Mutants of a minibinder against Mu-like prophage protein gp16

The target is the Mu-like prophage protein gp16 from Cardiobacterium.

Target sequence: MTMTPAQAAHRKNLLKVIHTARRALTMQEDDYRALLARTVGKNSAADCTLPELKGVIDALRRLGFTPARGRAARPRVAPENRVILDKIGAILADKQLPWAYAHGMAKRMFERERVEWLRPPELYKLMQALAVYQRREAGRGSI

Starting binder sequence: SSNYIWDADDVRDILENIADGNEEVFHLGIRLVQEAVRRNGSDSISDAEVVRLMKKVEKAKAEAEAA

Predicted structure:
């Protein structure tokens, strides 16, 4: 099966993520080989398909690996969205909510998995919804 | 030729690597993925569309380097 240039580039990236995860988890070679065998029935990532590599990464996440660009990281957005994102971040910090909470809002409100996929009006509406939540929580203990 | 289905996050990662720190090119990539998701009605992107997006971002990167 011939991989497209896009698939080849993606494979390279997935292998980098696996390498980072092994290092972050301080995973011994024997433990990694056992993970591969248990997860995808293979001895080397070089023999894995793209779906198999994603499955290995999912297994590494279950062991405690948190990718730097995962759902916890601050979203990188277009410059026109930076001010709105700063306000969202301030509200999340005030309520001690992770960025994953904002991604969940994007999915519920606009059917987008991540905040960075929102257009400016959508991001503004997300910020407004979060601000309403903040205001209601602040008044919760008042009559 | 390929039946692989990309999610939007995977496409963003590929385009970010092509942009290689050029913020304007990366933001173009973000908008292109956003438009593709909107057109498809889902976060799933076909392989053919990903190849087209890569070519647009590669062209923008080359133009930025030539400037």
């Amino acid at each position: 099966m011939t991989m497209t240039p896009a698939q080849a580039a993606h494979r390279k990236n997935l292998l980098k993520v696996i390498h980072t995860a092994r290092r972050a988890l301080t995973m011994q070679e024997d433990d990694y080989r056992a993970l591969l065998a248990r997860t995808v029935g293979k001895n080397s990532a070089a023999d894995c398909t793209l779906p198999e590599l994603k499955g290995v990464i999912d297994a590494l996440r279950r062991l405690g690996f948190t990718p730097a660009r995962g759902r916890a990281a601050r979203p990188r957005v277009a410059p026109e969205n930076r001010v709105i994102l700063d306000k969202i971040g301030a509200i999340l910090a005030d309520k001690q909510l992770p960025w994953a909470y904002a991604h969940g809002m994007a999915k519920r409100m606009f059917e987008r998995e991540r905040v960075e996929w929102l257009r400016p009006p959508e991001l503004y509406k997300l910020m407004q919804a979060l601000a309403v939540y903040q205001r209601r929580e602040a008044g919760r203990g008042s009559i | 030729s390929s039946n692989y289905i990309w999610d939007a996050d995977d496409v963003r990662d590929i385009l970010e690597n092509i942009a290689d720190g050029n913020e304007e090119v990366f933001h173009l990539g973000i908008r292109l993925v956003q438009e593709a998701v909107r057109r498809n009605g889902s976060d799933s992107i076909s392989d053919a569309e990903v190849v087209r997006l890569m070519k647009k971002v590669e062209k923008a990167k080359a133009e930025a380097e030539a400037a």

All structures and outcomes here are computed predictions, and none has been tested by experiment.

1. The binder mutations E16->P and M54->L together score below the starting design, which remains the running best. Originally, binder E16 forms salt bridges with target R69 and R76, and binder M54 rests against target P5 and A6. The mutant cannot be placed reliably on the target. Proline removes the charge and may distort helix 1, but its effect cannot be separated from that of the leucine.

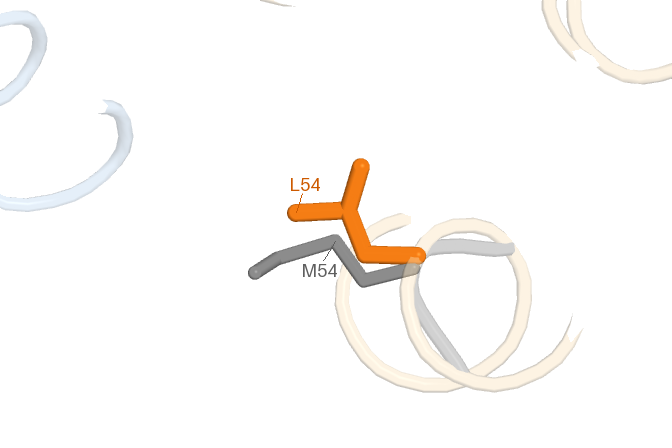
M54->L, with the old binder laid onto the new pose, the old side chain gray and the new one orange; target residues, blue in close-ups, are too distant to be drawn here. These views use one predicted model apiece and draw its polar contacts as dashes; the text follows the consensus of the predictions, so the two can differ.

2. W6->Y, in the binder's strand, scores far above the starting design. Tryptophan lies against target A6, Q7 and H10; tyrosine keeps the packing with A6 and H10 and hydrogen bonds to the Q7 backbone. A smaller ring with a hydroxyl seems to suit this partly polar site, even though binder D47 loses contact with target Q7. This mutant becomes the running best.

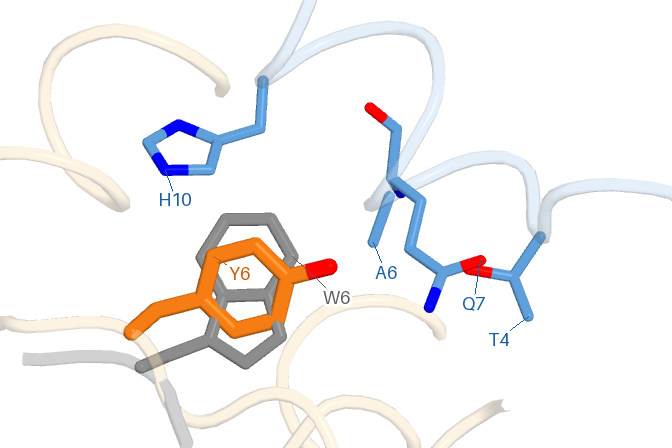
W6->Y with target T4, A6, Q7 and H10.

3. With E16->D and I30->Y, the binder scores level with the running best, and neither mutation is kept. The shorter acid at binder position 16 preserves the salt bridge to target R76. In helix 2, binder position 30 trades packing against target W117 for contact with A78 and E116, including a hydrogen bond to the E116 backbone. Binder R12 gains a hydrogen bond to the target R76 backbone while binder V37 leaves target R112, so gains and losses may cancel.

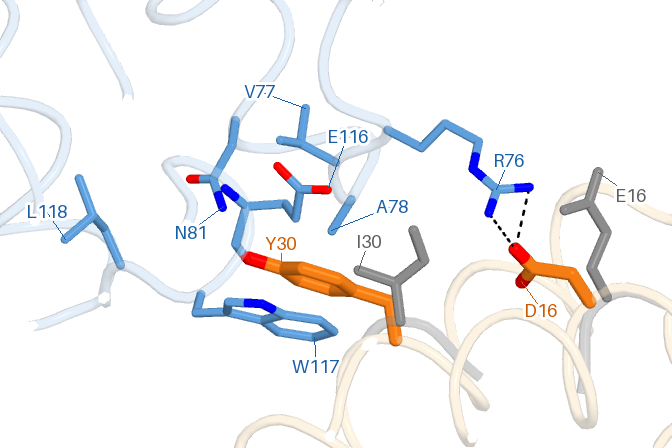
I30->Y and E16->D with target residues including R76, A78, E116 and W117.

4. Q34->H, in binder helix 2, makes no appreciable difference and is not carried forward. Histidine lies against target W117 as glutamine does, but lacks its hydrogen bond to the target E116 backbone. Binder D9 also loses its hydrogen bond to target W117. These bonds appear dispensable in this setting.

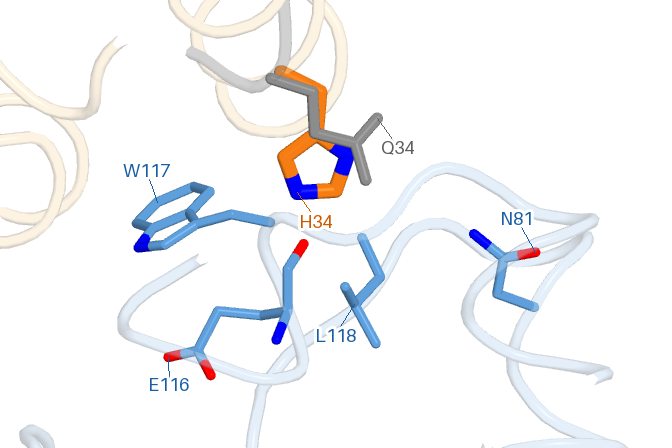
Q34->H with target N81, E116, W117 and L118.

5. The pair D10->E and R38->Y scores far below the running best. In helix 1, binder E10 retains the salt bridge to target K54 but loses aspartate's packing against target H10, while binder position 38 touches target R119 before and after. The binder shifts, and its Y4 loses a hydrogen bond to target H10 and contact with target L50. The longer acid may force this movement, although the mutations are not tested separately.

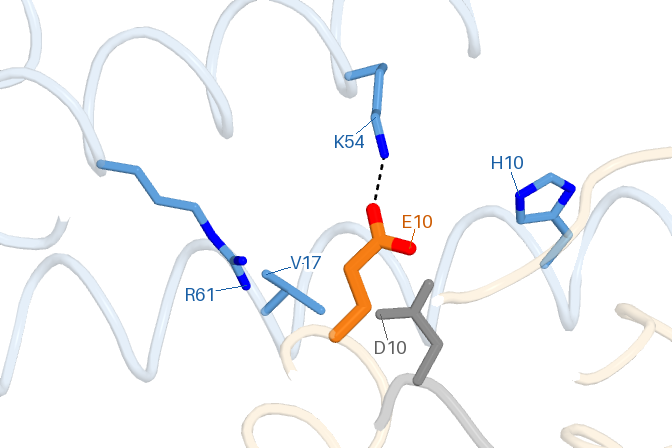
D10->E with target H10, V17, K54 and R61.

6. Y4->I, in the binder's N-terminal loop, scores far below the running best. Tyrosine hydrogen bonds to target H10 and nestles against H10, L50 and P51; with isoleucine, no dependable complex is predicted. A branched aliphatic side chain offers neither the flat ring nor the hydroxyl, and either loss could matter.

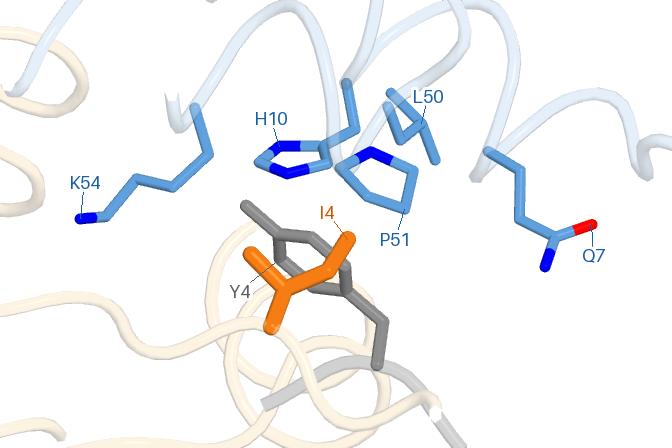
Y4->I with target Q7, H10, L50, P51 and K54.

7. The N17->G mutant scores on a par with the running best and is not kept. Binder helix 1 loses its hydrogen bond to target N13, and glycine makes no lasting contact in its place. Elsewhere, binder E23 gains a salt bridge to target R76. The lost bond may contribute little, or the new one may compensate.

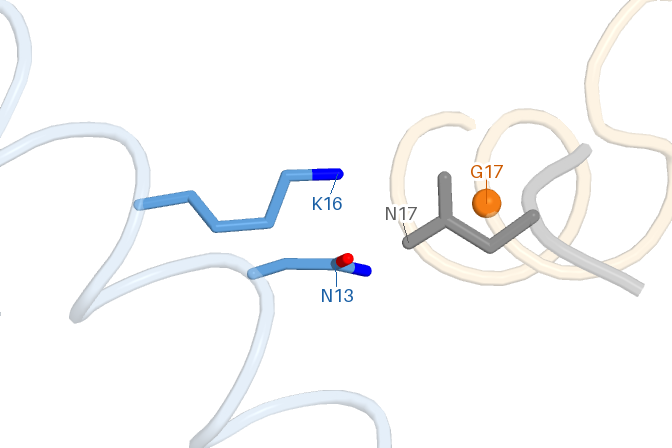
N17->G with target N13 and K16.

8. V50->W, in binder helix 3, scores far below the running best. Valine sits against target A6, whereas the mutant has no well-defined position on the target. The close approach to a small alanine probably leaves too little room for an indole ring.

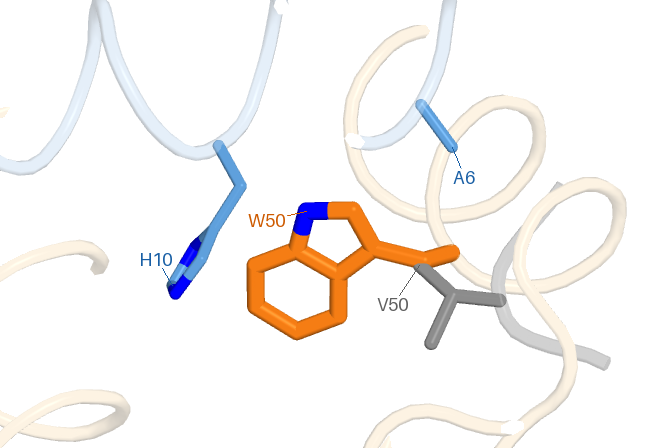
V50->W with target A6 and H10.

9. With D10->L, the binder scores far below the running best. Aspartate touches target H10 and pairs with target K54, but the leucine mutant cannot be docked with confidence. Removing the acid plausibly leaves the lysine facing a nonpolar group with no countercharge.

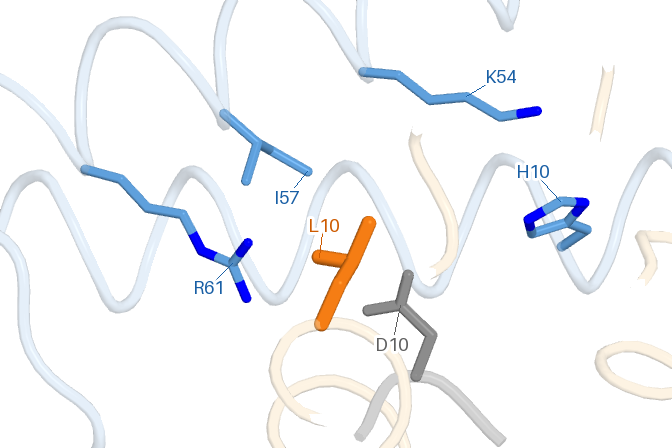
D10->L with target H10, K54, I57 and R61.

10. Combining V33->I with V51->T gives a mutant that scores far below the running best. Binder position 33 still meets target W117, while position 51 loses its glancing contact with target T4, P5 and A6. The binder moves, taking its Y4 from target H10 to K54, I57 and R61. Extra bulk beside W117 or a polar group in binder helix 3 could be responsible.

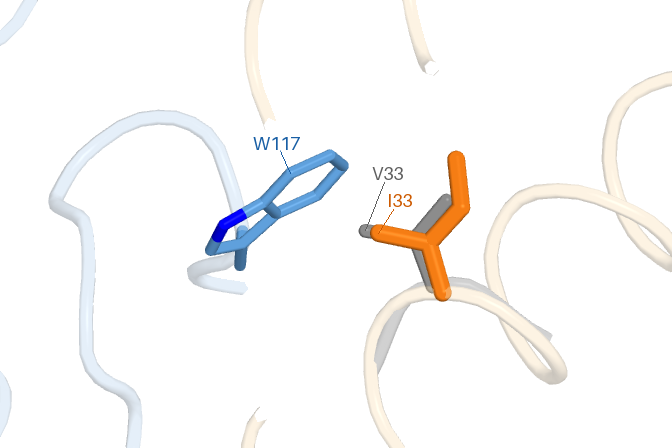
V33->I with target W117, the old binder laid onto the new pose.

11. S2->D and R31->Q together score about the same as the running best, and neither is retained. Binder position 2 only grazes target T4 and Q7 in either form. Binder Q31 gives up arginine's salt bridge to target E80 and its packing against A78, which suggests that these contacts are not essential.

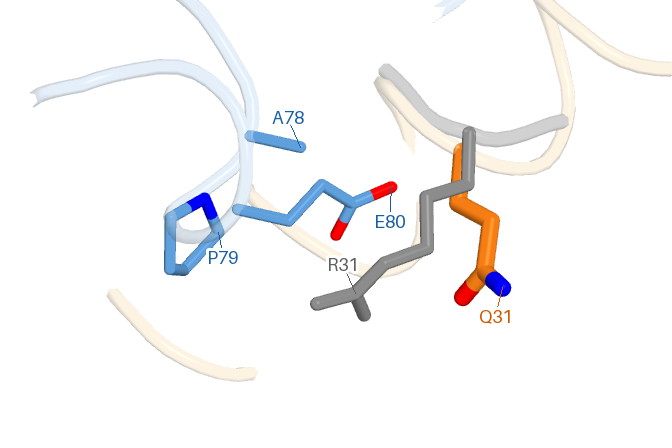
R31->Q with target A78, P79 and E80.

12. Y6->H scores far below the running best. Binder Y6 packs against target A6 and H10 and bonds to the Q7 backbone, whereas the histidine mutant yields no trustworthy complex. Since tryptophan supports a defined complex and tyrosine improves on it, histidine may be too small or too polar for the site.

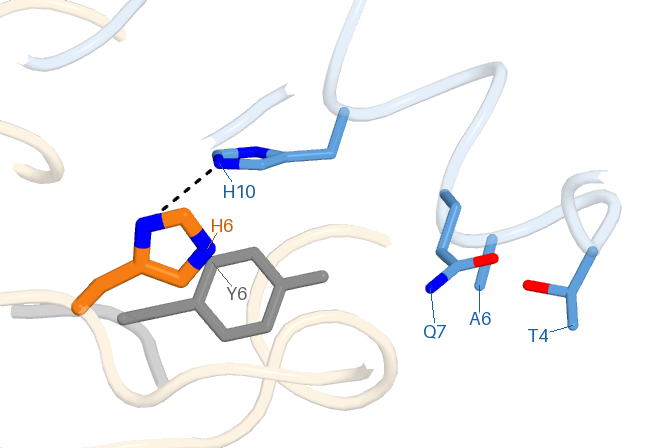
Y6->H with target T4, A6, Q7 and H10.

13. The pair D9->W and H27->D scores far above the running best and replaces it. In helix 1, binder W9 gives up aspartate's salt bridge to target R114 and hydrogen bond to target W117, but still lies against R114, as aromatic rings often do with arginine. In helix 2, binder D27 keeps histidine's contact with target P79 and adds salt bridges to target R76 and R82. Binder E16 loses its bridge to R76, while binder E23, I30 and V37 gain contacts with target R76, V77 and W117, respectively. Better charge matching and packing are both plausible causes, and neither mutation can be credited alone.

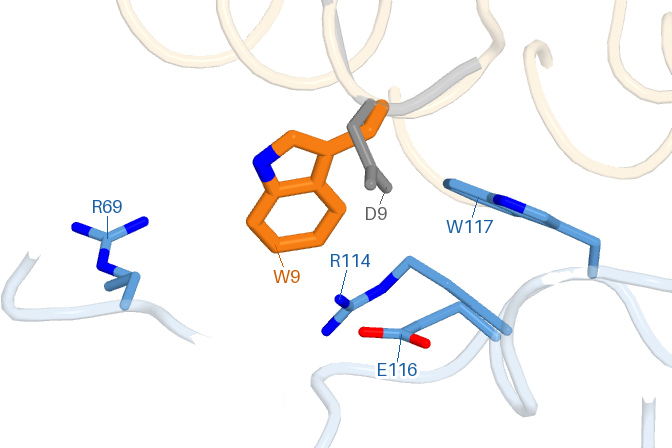
D9->W with target R69, R114, E116 and W117.

14. D10->Y with R38->D scores far below the new running best. Beforehand, binder D10 engages target H10 and K54, and binder R38 lies against target R119; afterward, the binder's placement is uncertain. The result fits a need for a short acid at position 10, although the charge reversal at position 38 may contribute.

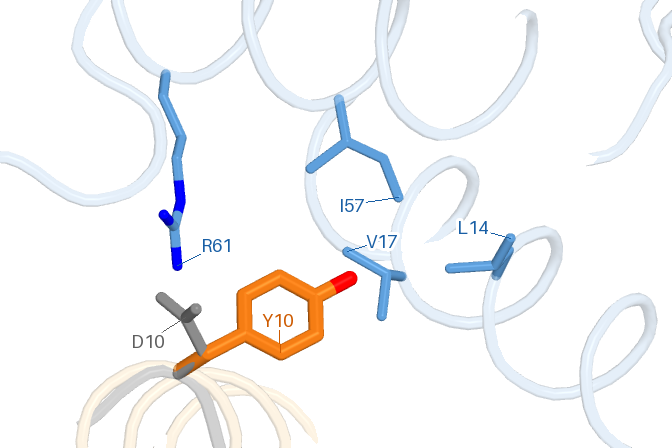
D10->Y with target L14, V17, I57 and R61, the old binder laid onto the new pose.

15. A mutant carrying Y6->E and W9->D scores far below the running best. It lacks the rings that meet target A6 and H10 at one site and R114 at the other, and no reliable complex emerges. Because earlier designs dock with aspartate at binder position 9, the loss of tyrosine is the likelier cause.

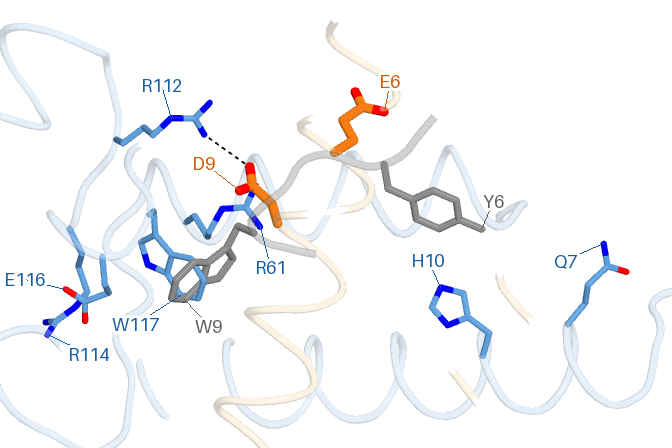
W9->D and Y6->E with target residues including Q7, H10, R114 and W117.

16. W9->E and G41->W together score below the running best. Binder E9 keeps contact with target R114, adds a salt bridge to it and hydrogen bonds to target W117, but also sits near the like charge of target E116. Binder W41, in a loop, only brushes target R112 and R119. Repulsion or the loss of the ring at position 9 may outweigh the new bonds, though an effect of W41 is not excluded.

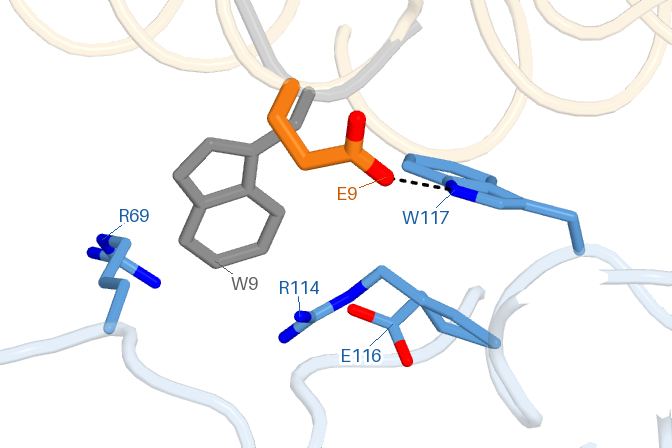
W9->E with target R69, R114, E116 and W117.

17. Q34->L scores far below the running best. Leucine stays against target W117 but cannot make the hydrogen bond that glutamine now forms with the target L118 backbone. Along helix 2, binder E23, D27 and R31 also lose contacts with target R76, P79 and E80, respectively. Histidine loses a backbone bond at no evident cost in mutant 4, so polarity or shape may matter more than the bond itself, although the backgrounds differ.

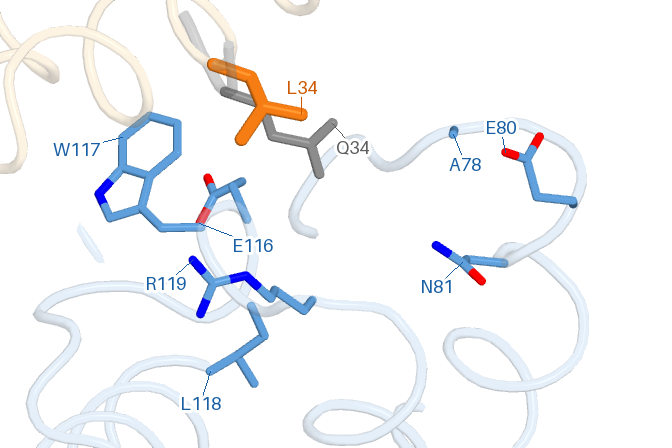
Q34->L with target residues including E80, E116, W117 and L118.

18. With A8->S and R12->D, the binder scores far below the running best. Both original residues, in helix 1, press against target W117, and the mutant finds no convincing placement. Although binder R12 lies near the like charge of target R69, any relief seems to be outweighed, perhaps because a polar serine and a short acid cover the tryptophan poorly.

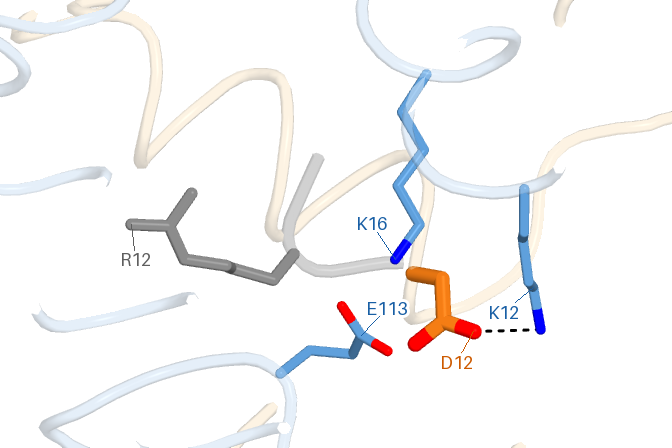
R12->D with target K12, K16 and E113, the old binder laid onto the new pose.

19. N17->L scores far below the running best. Binder N17 hydrogen bonds to target N13, and with leucine the predicted complex is unreliable. The lost bond does not readily explain this, because glycine is tolerated in mutant 7. A bulky nonpolar group may instead fit badly at this polar site.

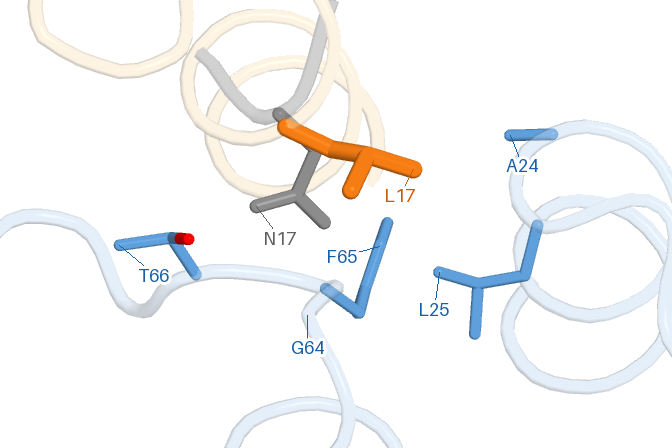
N17->L with target A24, L25, G64, F65 and T66, the old binder laid onto the new pose.

The best design overall is mutant 13, which carries W6->Y, D9->W and H27->D. It scores far above the starting design, and its interface is predicted with confidence.

Final binder sequence: SSNYIYDAWDVRDILENIADGNEEVFDLGIRLVQEAVRRNGSDSISDAEVVRLMKKVEKAKAEAEAA

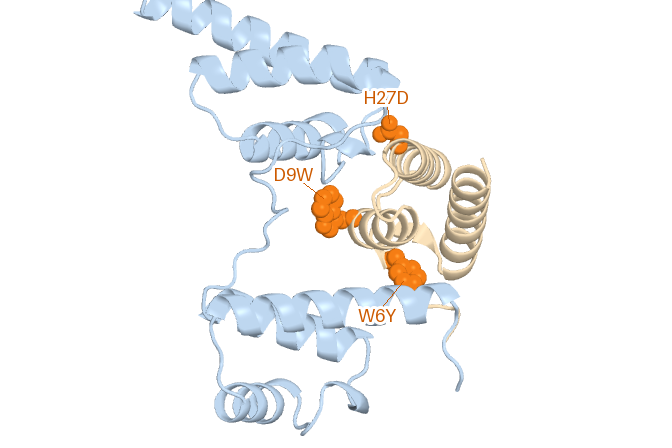
The whole final complex, with the target pale blue, the binder pale orange and the side chains that differ from the start as orange spheres.

Against the target's N-terminal helix and nearby L50 and K54, the predictions favor tyrosines at binder positions 4 and 6, aspartate at 10 and a compact nonpolar residue such as valine at 50. Around target W117, they favor keeping binder A8, R12, V33 and a polar residue at 34, of which only the last is tested alone. Toward the target's arginines, they favor the combination of tryptophan at binder position 9, against R114, and aspartate at 27, paired with R76 and R82. The side-chain contacts of binder positions 17 and 31 appear more expendable.

The predictions disfavor isoleucine at binder position 4, histidine at 6, tryptophan at 50, and leucine in place of the polar residues at 10, 17 or 34. On the weaker evidence of paired mutations, they also argue against proline in helix 1 and against enlarging the side chains at 10 and 33.